# Design review: a minibinder against a Rhodococcus barstar domain-containing protein

The target is a barstar (barnase inhibitor) domain-containing protein from Rhodococcus.

Target sequence: MFDPTDRDLFNEQRQRFDWSLLQNGNVYRYDTAFQLDSACTRLTDLGYLVHHIEAELWTTVADMHTAFANAMSFPAYYGRNLDAFNDVLRDVAMFDYGSDPTSSGTVLAIADYDTLAGIDRRTAGEVLDIFAFQARLAALYGHPMLCLAESTVTDYPPVGGRPVYFGSVWDVEPDPPAPFHEGDLVENVLQIYADETGASEYVAALNTVLTDTLTPLGRWQILDPVLASERTALFHAEHRPEPPPPGTQLWEIFIGLRGTGDHNLLGDQLVHVLSDTGIHFDQLITRFYAAGTEDRGQALSNYPDLRNPDNR

Starting binder sequence: MSSLTVEAEVLEDDDDDDVVLVRVIIRFGDDRTIRHVRGKVDDDDDDDVARVRVRLPNGRPITIIIDLD

Structure prediction before any mutation:
Amino acid sequence: MFDPTDRDLFNEQRQRFDWSLLQNGNVYRYDTAFQLDSACTRLTDLGYLVHHIEAELWTTVADMHTAFANAMSFPAYYGRNLDAFNDVLRDVAMFDYGSDPTSSGTVLAIADYDTLAGIDRRTAGEVLDIFAFQARLAALYGHPMLCLAESTVTDYPPVGGRPVYFGSVWDVEPDPPAPFHEGDLVENVLQIYADETGASEYVAALNTVLTDTLTPLGRWQILDPVLASERTALFHAEHRPEPPPPGTQLWEIFIGLRGTGDHNLLGDQLVHVLSDTGIHFDQLITRFYAAGTEDRGQALSNYPDLRNPDNR
Amino acid sequence: MSSLTVEAEVLEDDDDDDVVLVRVIIRFGDDRTIRHVRGKVDDDDDDDVARVRVRLPNGRPITIIIDLD
């Protein structure tokens, strides 16, 4: 429960995902299944009871009523019309069924809600409005209630006197898989501040801590440290959150990999390993060079251990 | 003419609330580069943002602003 009388707790609560929704209403839409699922995961992690419903196979409004009744445990006398839906949502708001007073609140999440909108647009809008109406009652019981619908419809009638807004999105859908193969080259460049001895020790540490991550992917080589160009060093110094550490210079450490994997994931894996082992860096750059390109050939020429006998 | 797409995501907060680690994905023509870089948080009264500045493959600098709200 949000508690404005505890200043430190309340400031923490206002940073939560559920606050980002509840401050503006109780009904939201999302464009994609990923967005809906991510929101549901975040709310589950905050202790919400989430009723996740798939509308994809509905062909009638009666299918909707069956799905709601099953998900929220409506009683056998449920009349399967919108007036009955209003009554049973009031009971949910009051913790009679379909909700849990020990939870943080209740979420009705409906994937493929456009299916219902295609069957009966008026009913789709009225379901959302009924939910918003009963969610206002739920607030009097200390009961946050949210309805999240996967829907691309932007012109529902007002719901609780407001448009159906796009919900908060705190998770970005990853790019599609980006595989690399042995003919390709994936290059990771670590930029670090060190003196010359520190840069040499850093490379030794990398060879130790990255072996278990890189070796399963293929052949790899870490090059000797190289001082960054003056232009690069000035750019970093100017735009860095804090001044460069005194007595250090900017070094670049090149890590080449020829193998198989997903170059969308490799940088994150390296950051994870470096963090777990306490190895700091200023910036990591991941680059992909496709087999057969001039750029791959030029980059590969710097890695004697990665060349094949036929220069492939 | 090369197309440009930039995507950015905050991955972790540092113990110092003024600095965050950001993953930046840059698509410039056929080139795709991923950067993990630290950005400074600028906490205004109404908006929290993180700013990072990176160079594109052609050498041109850009500033990326991520709304933390």

All structures and outcomes here are computed predictions that no experiment has verified.

## 1. Arg38→Ser

With Arg38→Ser, the binder is predicted to grip the target far worse. Arg38, on binder strand 3, hydrogen-bonds to the backbone of target Phe281. Serine is probably too short to do so, but the variant cannot be placed reliably. The starting sequence remains the working design.

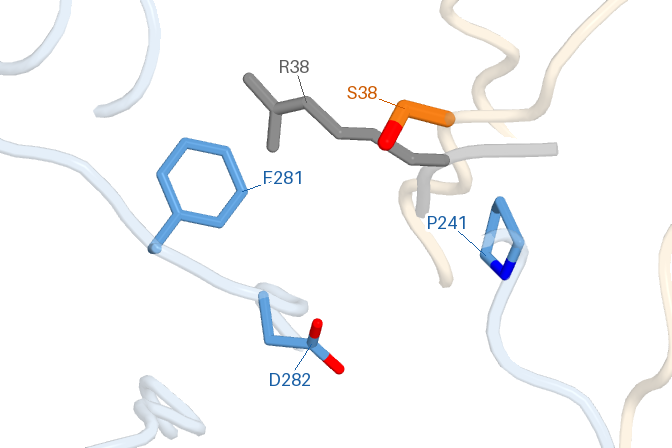
Arg38→Ser overlaid on the earlier pose, with the old side chain gray, the new one orange, and target Pro241, Phe281 and Asp282 blue. Only one of the repeated predictions is pictured each time, with dashes for its possible hydrogen bonds; the text goes by what most predictions agree on, which may be fewer bonds.

## 2. Arg38→Lys and Arg53→Met

Put simply, Arg38→Lys and Arg53→Met make the modelled binder stick less tightly. Lys38 keeps the charge but loses the bond to target Phe281. On strand 4, Met53 lies against target Phe235 and His239 without arginine's hydrogen bond to the histidine. Either lost bond could matter, and neither substitution is kept.

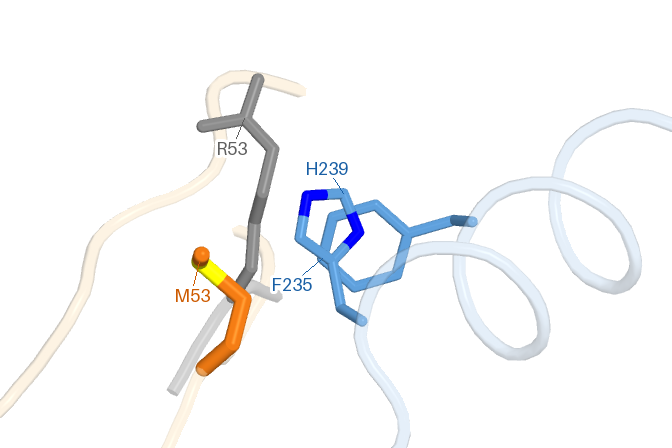
Arg53→Met beside target Phe235 and His239.

## 3. Arg23→His and Gly59→Gln

The predicted affinity of the Arg23→His, Gly59→Gln variant is far lower than the working design's. Binder Arg23, on strand 2, normally forms a salt bridge with target Asp268, while the backbone of Gly59, on strand 5, hydrogen-bonds to target Arg231. No trustworthy pose emerges to show what becomes of either contact, and the pair is dropped.

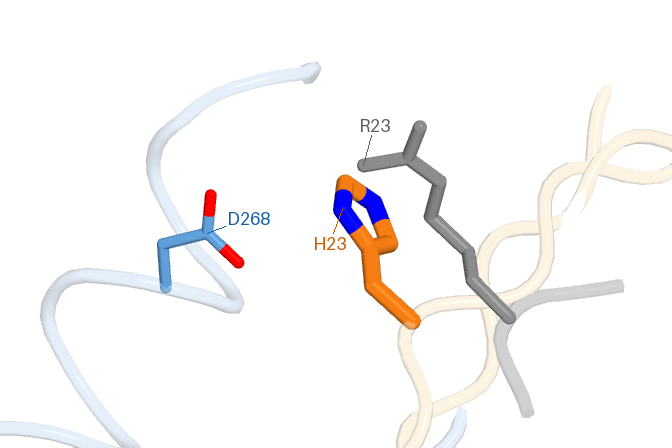
Arg23→His beside target Asp268.

## 4. Glu9→Asp, Ile25→Leu, Arg32→Val and Arg35→Gln

With Glu9→Asp, Ile25→Leu, Arg32→Val and Arg35→Gln, the computed grip is worse. Asp9 and Leu25 only graze the target. On strand 3, Val32 gains packing and a backbone hydrogen bond with target Phe288, but gives up arginine's salt bridge to target Asp175 and hydrogen bond to Asn264. Gln35 preserves the contacts with target Gln283 and Ile285. The losses at position 32 are a plausible but unisolated cause, and all four are set aside.

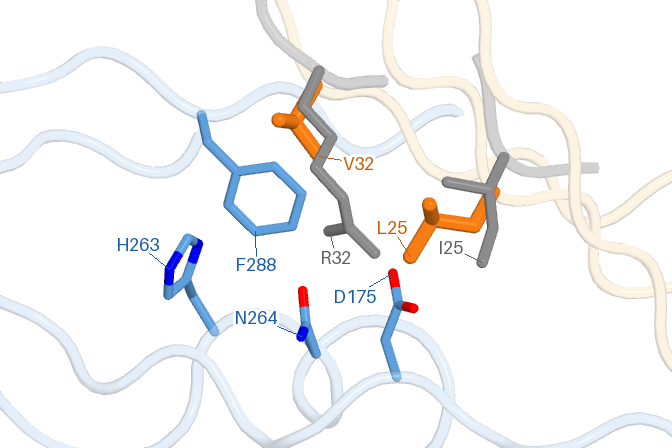
Arg32→Val and Ile25→Leu near target Asp175, Asn264 and Phe288.

## 5. Arg32→His and His36→Arg

Arg32→His and His36→Arg are expected to make the binder stick far less tightly. His32 merely brushes target Asp175 and Asn264. Arg36, also on strand 3, keeps the backbone pairing with target Leu284 and adds polar contacts, including a salt bridge to Asp268, but no longer rests against Val271 and Phe281. The new bonds apparently cannot offset the combined losses, so the working design stands.

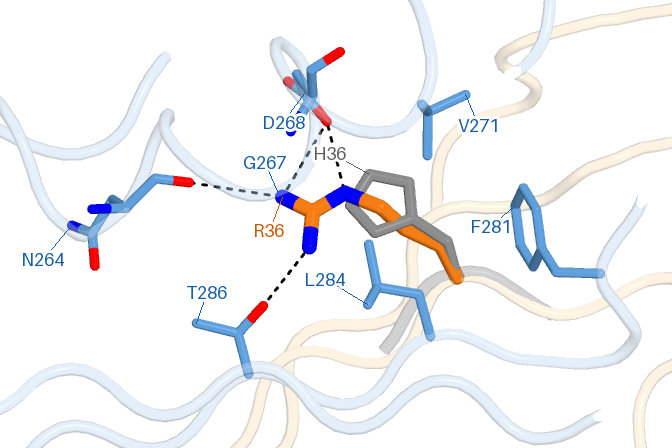
His36→Arg among target Asn264, Asp268, Val271, Phe281 and Leu284.

## 6. Arg35→Phe

The Arg35→Phe variant's predicted affinity is higher than the working design's. On strand 3, Arg35 hydrogen-bonds to target Gln283 and leans on Ile285, but sits near the like-charged target Arg287. Phenylalanine gives up the bond and keeps the Ile285 contact. It probably suits that nonpolar neighbor better while also relieving repulsion. Phe35 joins the working design.

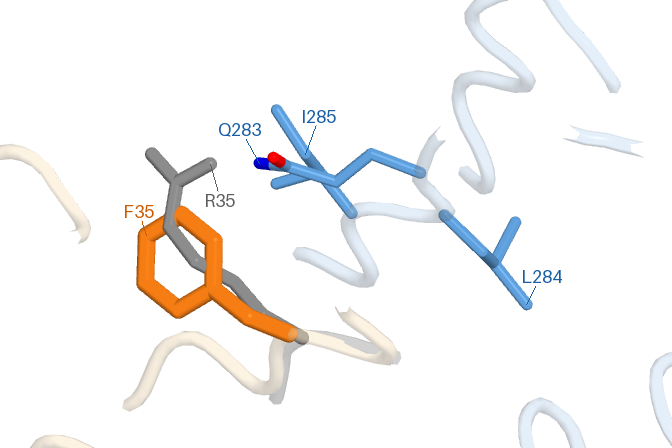
Arg35→Phe near target Gln283, Leu284 and Ile285, with the old binder overlaid on the new pose.

## 7. Arg38→Ser alongside Phe35

With Arg38→Ser, the updated binder is predicted to grip far worse. As in design 1, the arginine that reaches the backbone of target Phe281 is gone and the binding pose is uncertain. Binder Phe35 does not compensate, and Arg38 stays.

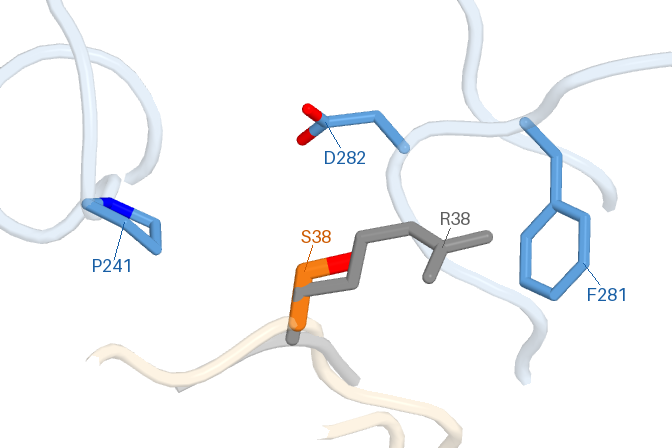
Arg38→Ser overlaid on the earlier pose, near target Pro241, Phe281 and Asp282.

## 8. Glu7→Leu

Put simply, Glu7→Leu makes the binder stick less tightly in the model. Glu7, on strand 1, skims target Val172 and Asp175. Leucine settles against Val172, and binder Arg32 gains a salt bridge to target Asp175. These apparent gains do not explain the result. Glu7 is retained.

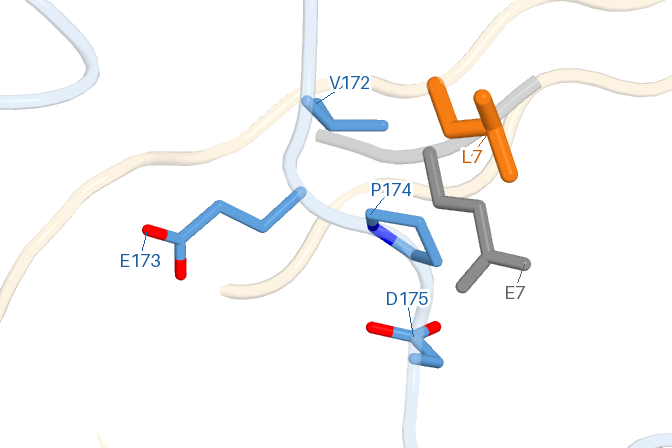
Glu7→Leu beside target Val172 through Asp175.

## 9. Arg32→Gln and Arg60→Lys

For the Arg32→Gln, Arg60→Lys variant, computed affinity is lower. Gln32 still hydrogen-bonds to target Asn264 but lacks arginine's packing against Ala178 and Phe288, and binder Ile34 also leaves Phe288. Position 60, on strand 5, has no lasting target contact with either side chain. The reduced packing may contribute, though the pair is not separated. Both are discarded.

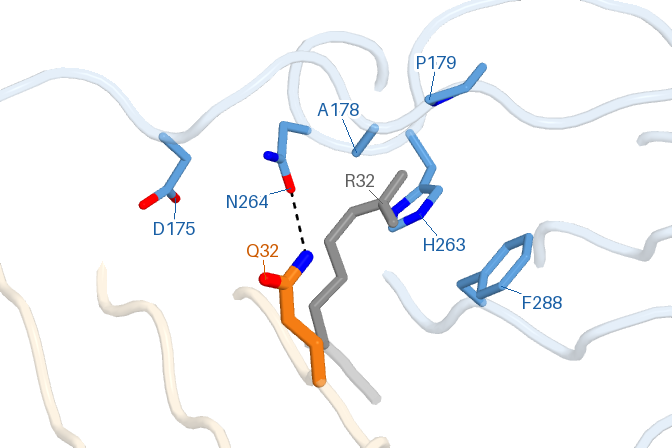
Arg32→Gln near target Ala178, Asn264 and Phe288.

## 10. Arg53→Ser and Arg55→Leu

With Arg53→Ser and Arg55→Leu, the binder is predicted to grip better. Both sit on strand 4, facing a target helix. Ser53 still touches target Phe235 and His239, although the hydrogen bond to His239 goes, and Leu55 takes over arginine's contact with Phe235. Smaller, uncharged side chains may suit this aromatic patch beside the positive target Arg231. The credit belongs to the pair, and both are carried forward.

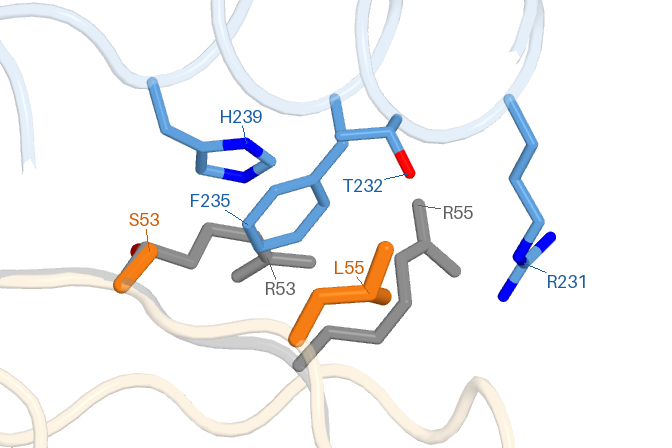
Arg53→Ser and Arg55→Leu near target Arg231, Phe235 and His239, with the old binder overlaid on the new pose.

## 11. His36→Trp, Gly39→Ile, Ser53→Phe and Leu68→Trp

Together, His36→Trp, Gly39→Ile, Ser53→Phe and Leu68→Trp make the modelled binder stick far less tightly. Trp36 keeps histidine's hydrogen bonds and spreads onto target Phe281, Leu284 and Thr286. Ile39 hardly reaches target Pro241, Phe53 meets the same partners as serine, and Trp68, in a loop, stays clear. The pose shifts, perhaps to accommodate the bulk, but the contacts identify no culprit. None is kept.

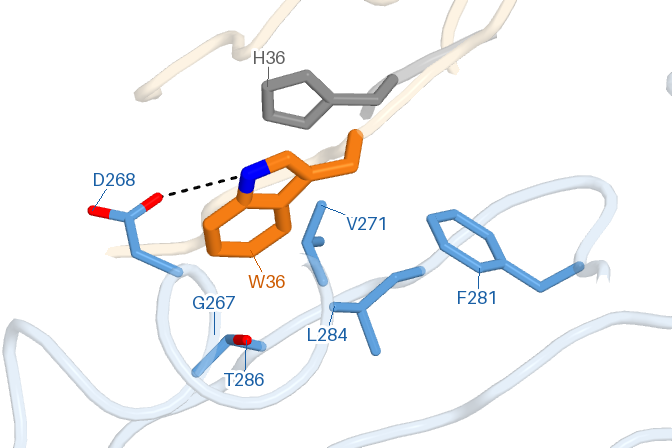
His36→Trp among target Asp268, Val271, Phe281, Leu284 and Thr286.

## 12. Leu4→Ile and Arg23→Lys

The Leu4→Ile, Arg23→Lys variant's predicted affinity is about the same as the working design's. Position 4, on strand 1, is off the interface. Despite a shifted pose, Lys23 preserves the packing and salt bridge with target Asp268, suggesting that either long, positive side chain serves. The working design is unchanged.

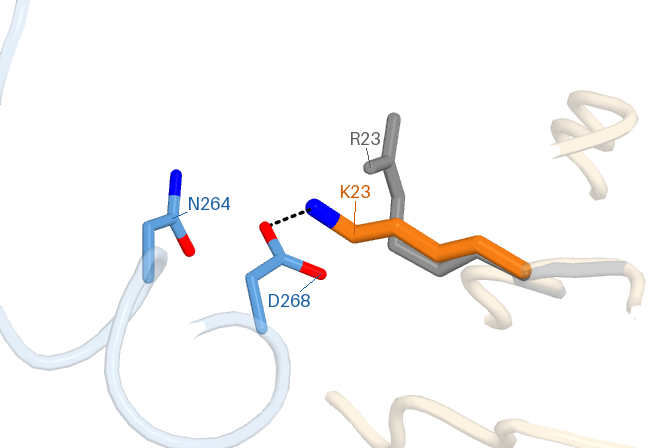
Arg23→Lys near target Asn264 and Asp268, with the old binder overlaid on the new pose.

## 13. Pro57→Lys

With Pro57→Lys, the expected grip is about the same. The loop proline has no consistent target partner, whereas lysine hydrogen-bonds to target Tyr289 as the binder repositions. A bond from a flexible side chain may gain little over bonding to water. The substitution is not adopted here.

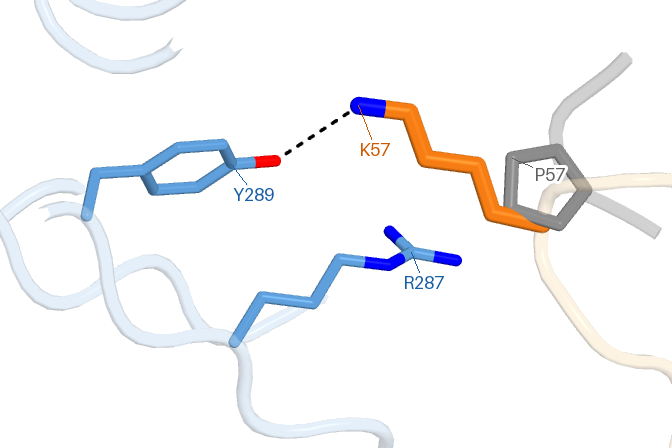
Pro57→Lys near target Arg287 and Tyr289.

## 14. His36→Tyr

Put simply, His36→Tyr leaves the modelled binder sticking much as before. In a shifted pose, tyrosine retains histidine's contacts, adding packing against target Leu284 and a hydrogen bond to the backbone of Asp268. The site seems to tolerate the larger ring without rewarding it, so the working design stands.

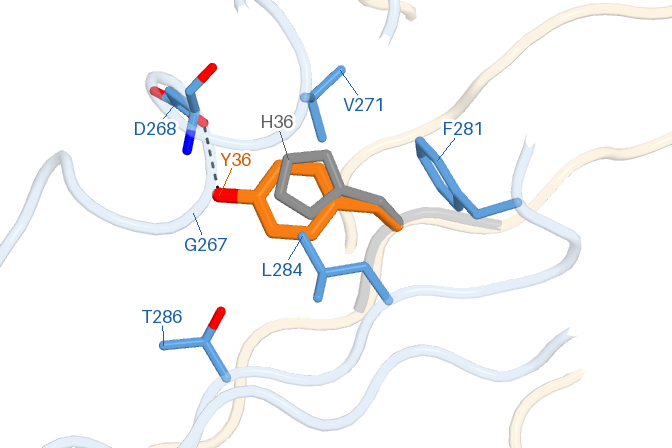
His36→Tyr among target Gly267, Asp268, Val271 and Leu284, with the old binder overlaid on the new pose.

## 15. Val19→Ile, Arg32→Gln, Val37→Leu and Leu68→Ile

For the variant with Val19→Ile, Arg32→Gln, Val37→Leu and Leu68→Ile, computed affinity is about the same. The pose moves: Ile19, on strand 2, eases off target Pro241, Leu37 stays against target Gln283, and Ile68 remains outside the interface. Gln32 keeps the bond to target Asn264 but loses the Phe288 packing and a salt bridge that Arg32 now makes with target Asp262. Similar losses accompany a decline in design 9, so their cost may depend on context. None is adopted.

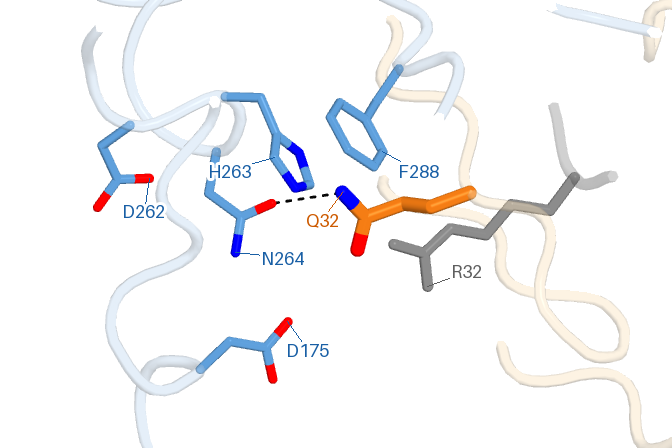
Arg32→Gln near target Asp262, Asn264 and Phe288.

## 16. Asp17→Arg, His36→Tyr, Asp48→Arg and Pro57→Lys

With Asp17→Arg, His36→Tyr, Asp48→Arg and Pro57→Lys, the binder is predicted to grip better. Arg17 gives a previously unengaged loop position a salt bridge to target Glu242, while position 48, on strand 4, still has no regular partner. Tyr36 adds packing against target Phe281 and Leu284, and Lys57 bonds to target Tyr289. The pose shifts, and binder Arg38 now also lies against target Pro241.

Tyr36 and Lys57 are each neutral alone, so the gain may come from the new arginines or from the combination. All four are carried forward.

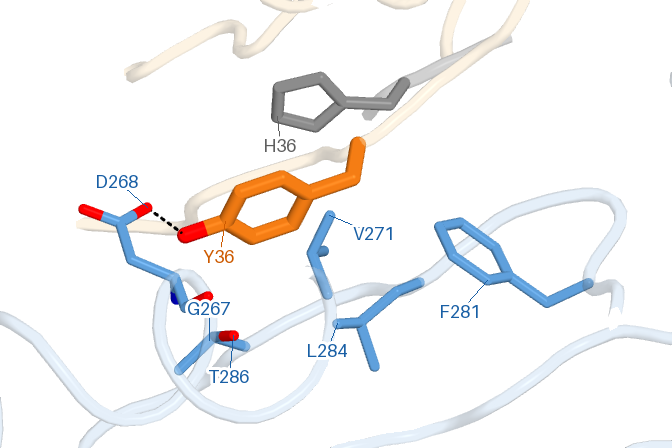
His36→Tyr among target Gly267, Asp268, Val271, Phe281 and Leu284.

## What the target wants from a binder

Design 16 is the best overall, with far better predicted binding than the start and a confidently modelled interface. It carries Asp17→Arg, Arg35→Phe, His36→Tyr, Asp48→Arg, Arg53→Ser, Arg55→Leu and Pro57→Lys.

Final binder sequence: MSSLTVEAEVLEDDDDRDVVLVRVIIRFGDDRTIFYVRGKVDDDDDDRVARVSVLLKNGRPITIIIDLD

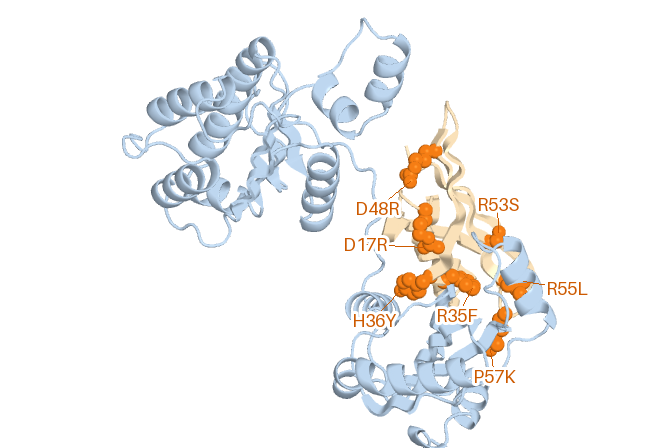
The final complex, with the target pale blue, the binder pale orange and the side chains that differ from the start as orange spheres.

The predictions favor an interface built on binder strand 3, whose residues 34 and 36 pair backbone to backbone with target Thr286 and Leu284. Along that strand they favor phenylalanine at 35 against target Ile285, histidine or tyrosine at 36 beside target Asp268 and Val271, and especially arginine at 38, reaching the backbone of target Phe281. Arginine is also the safest choice at 32.

Around this strand, they favor arginine or lysine at binder position 23 for target Asp268, and the modest, uncharged pair Ser53 and Leu55 over target Phe235. Binder Arg17 and Arg27 complement target Glu242 and Asp175, although neither is tested alone.

The predictions argue against serine at binder position 38, a positive charge at 35, and adding several bulky residues at once. Arginine or tryptophan at 36 and histidine at 23 also warrant caution, since each appears only in a combination that fares far worse.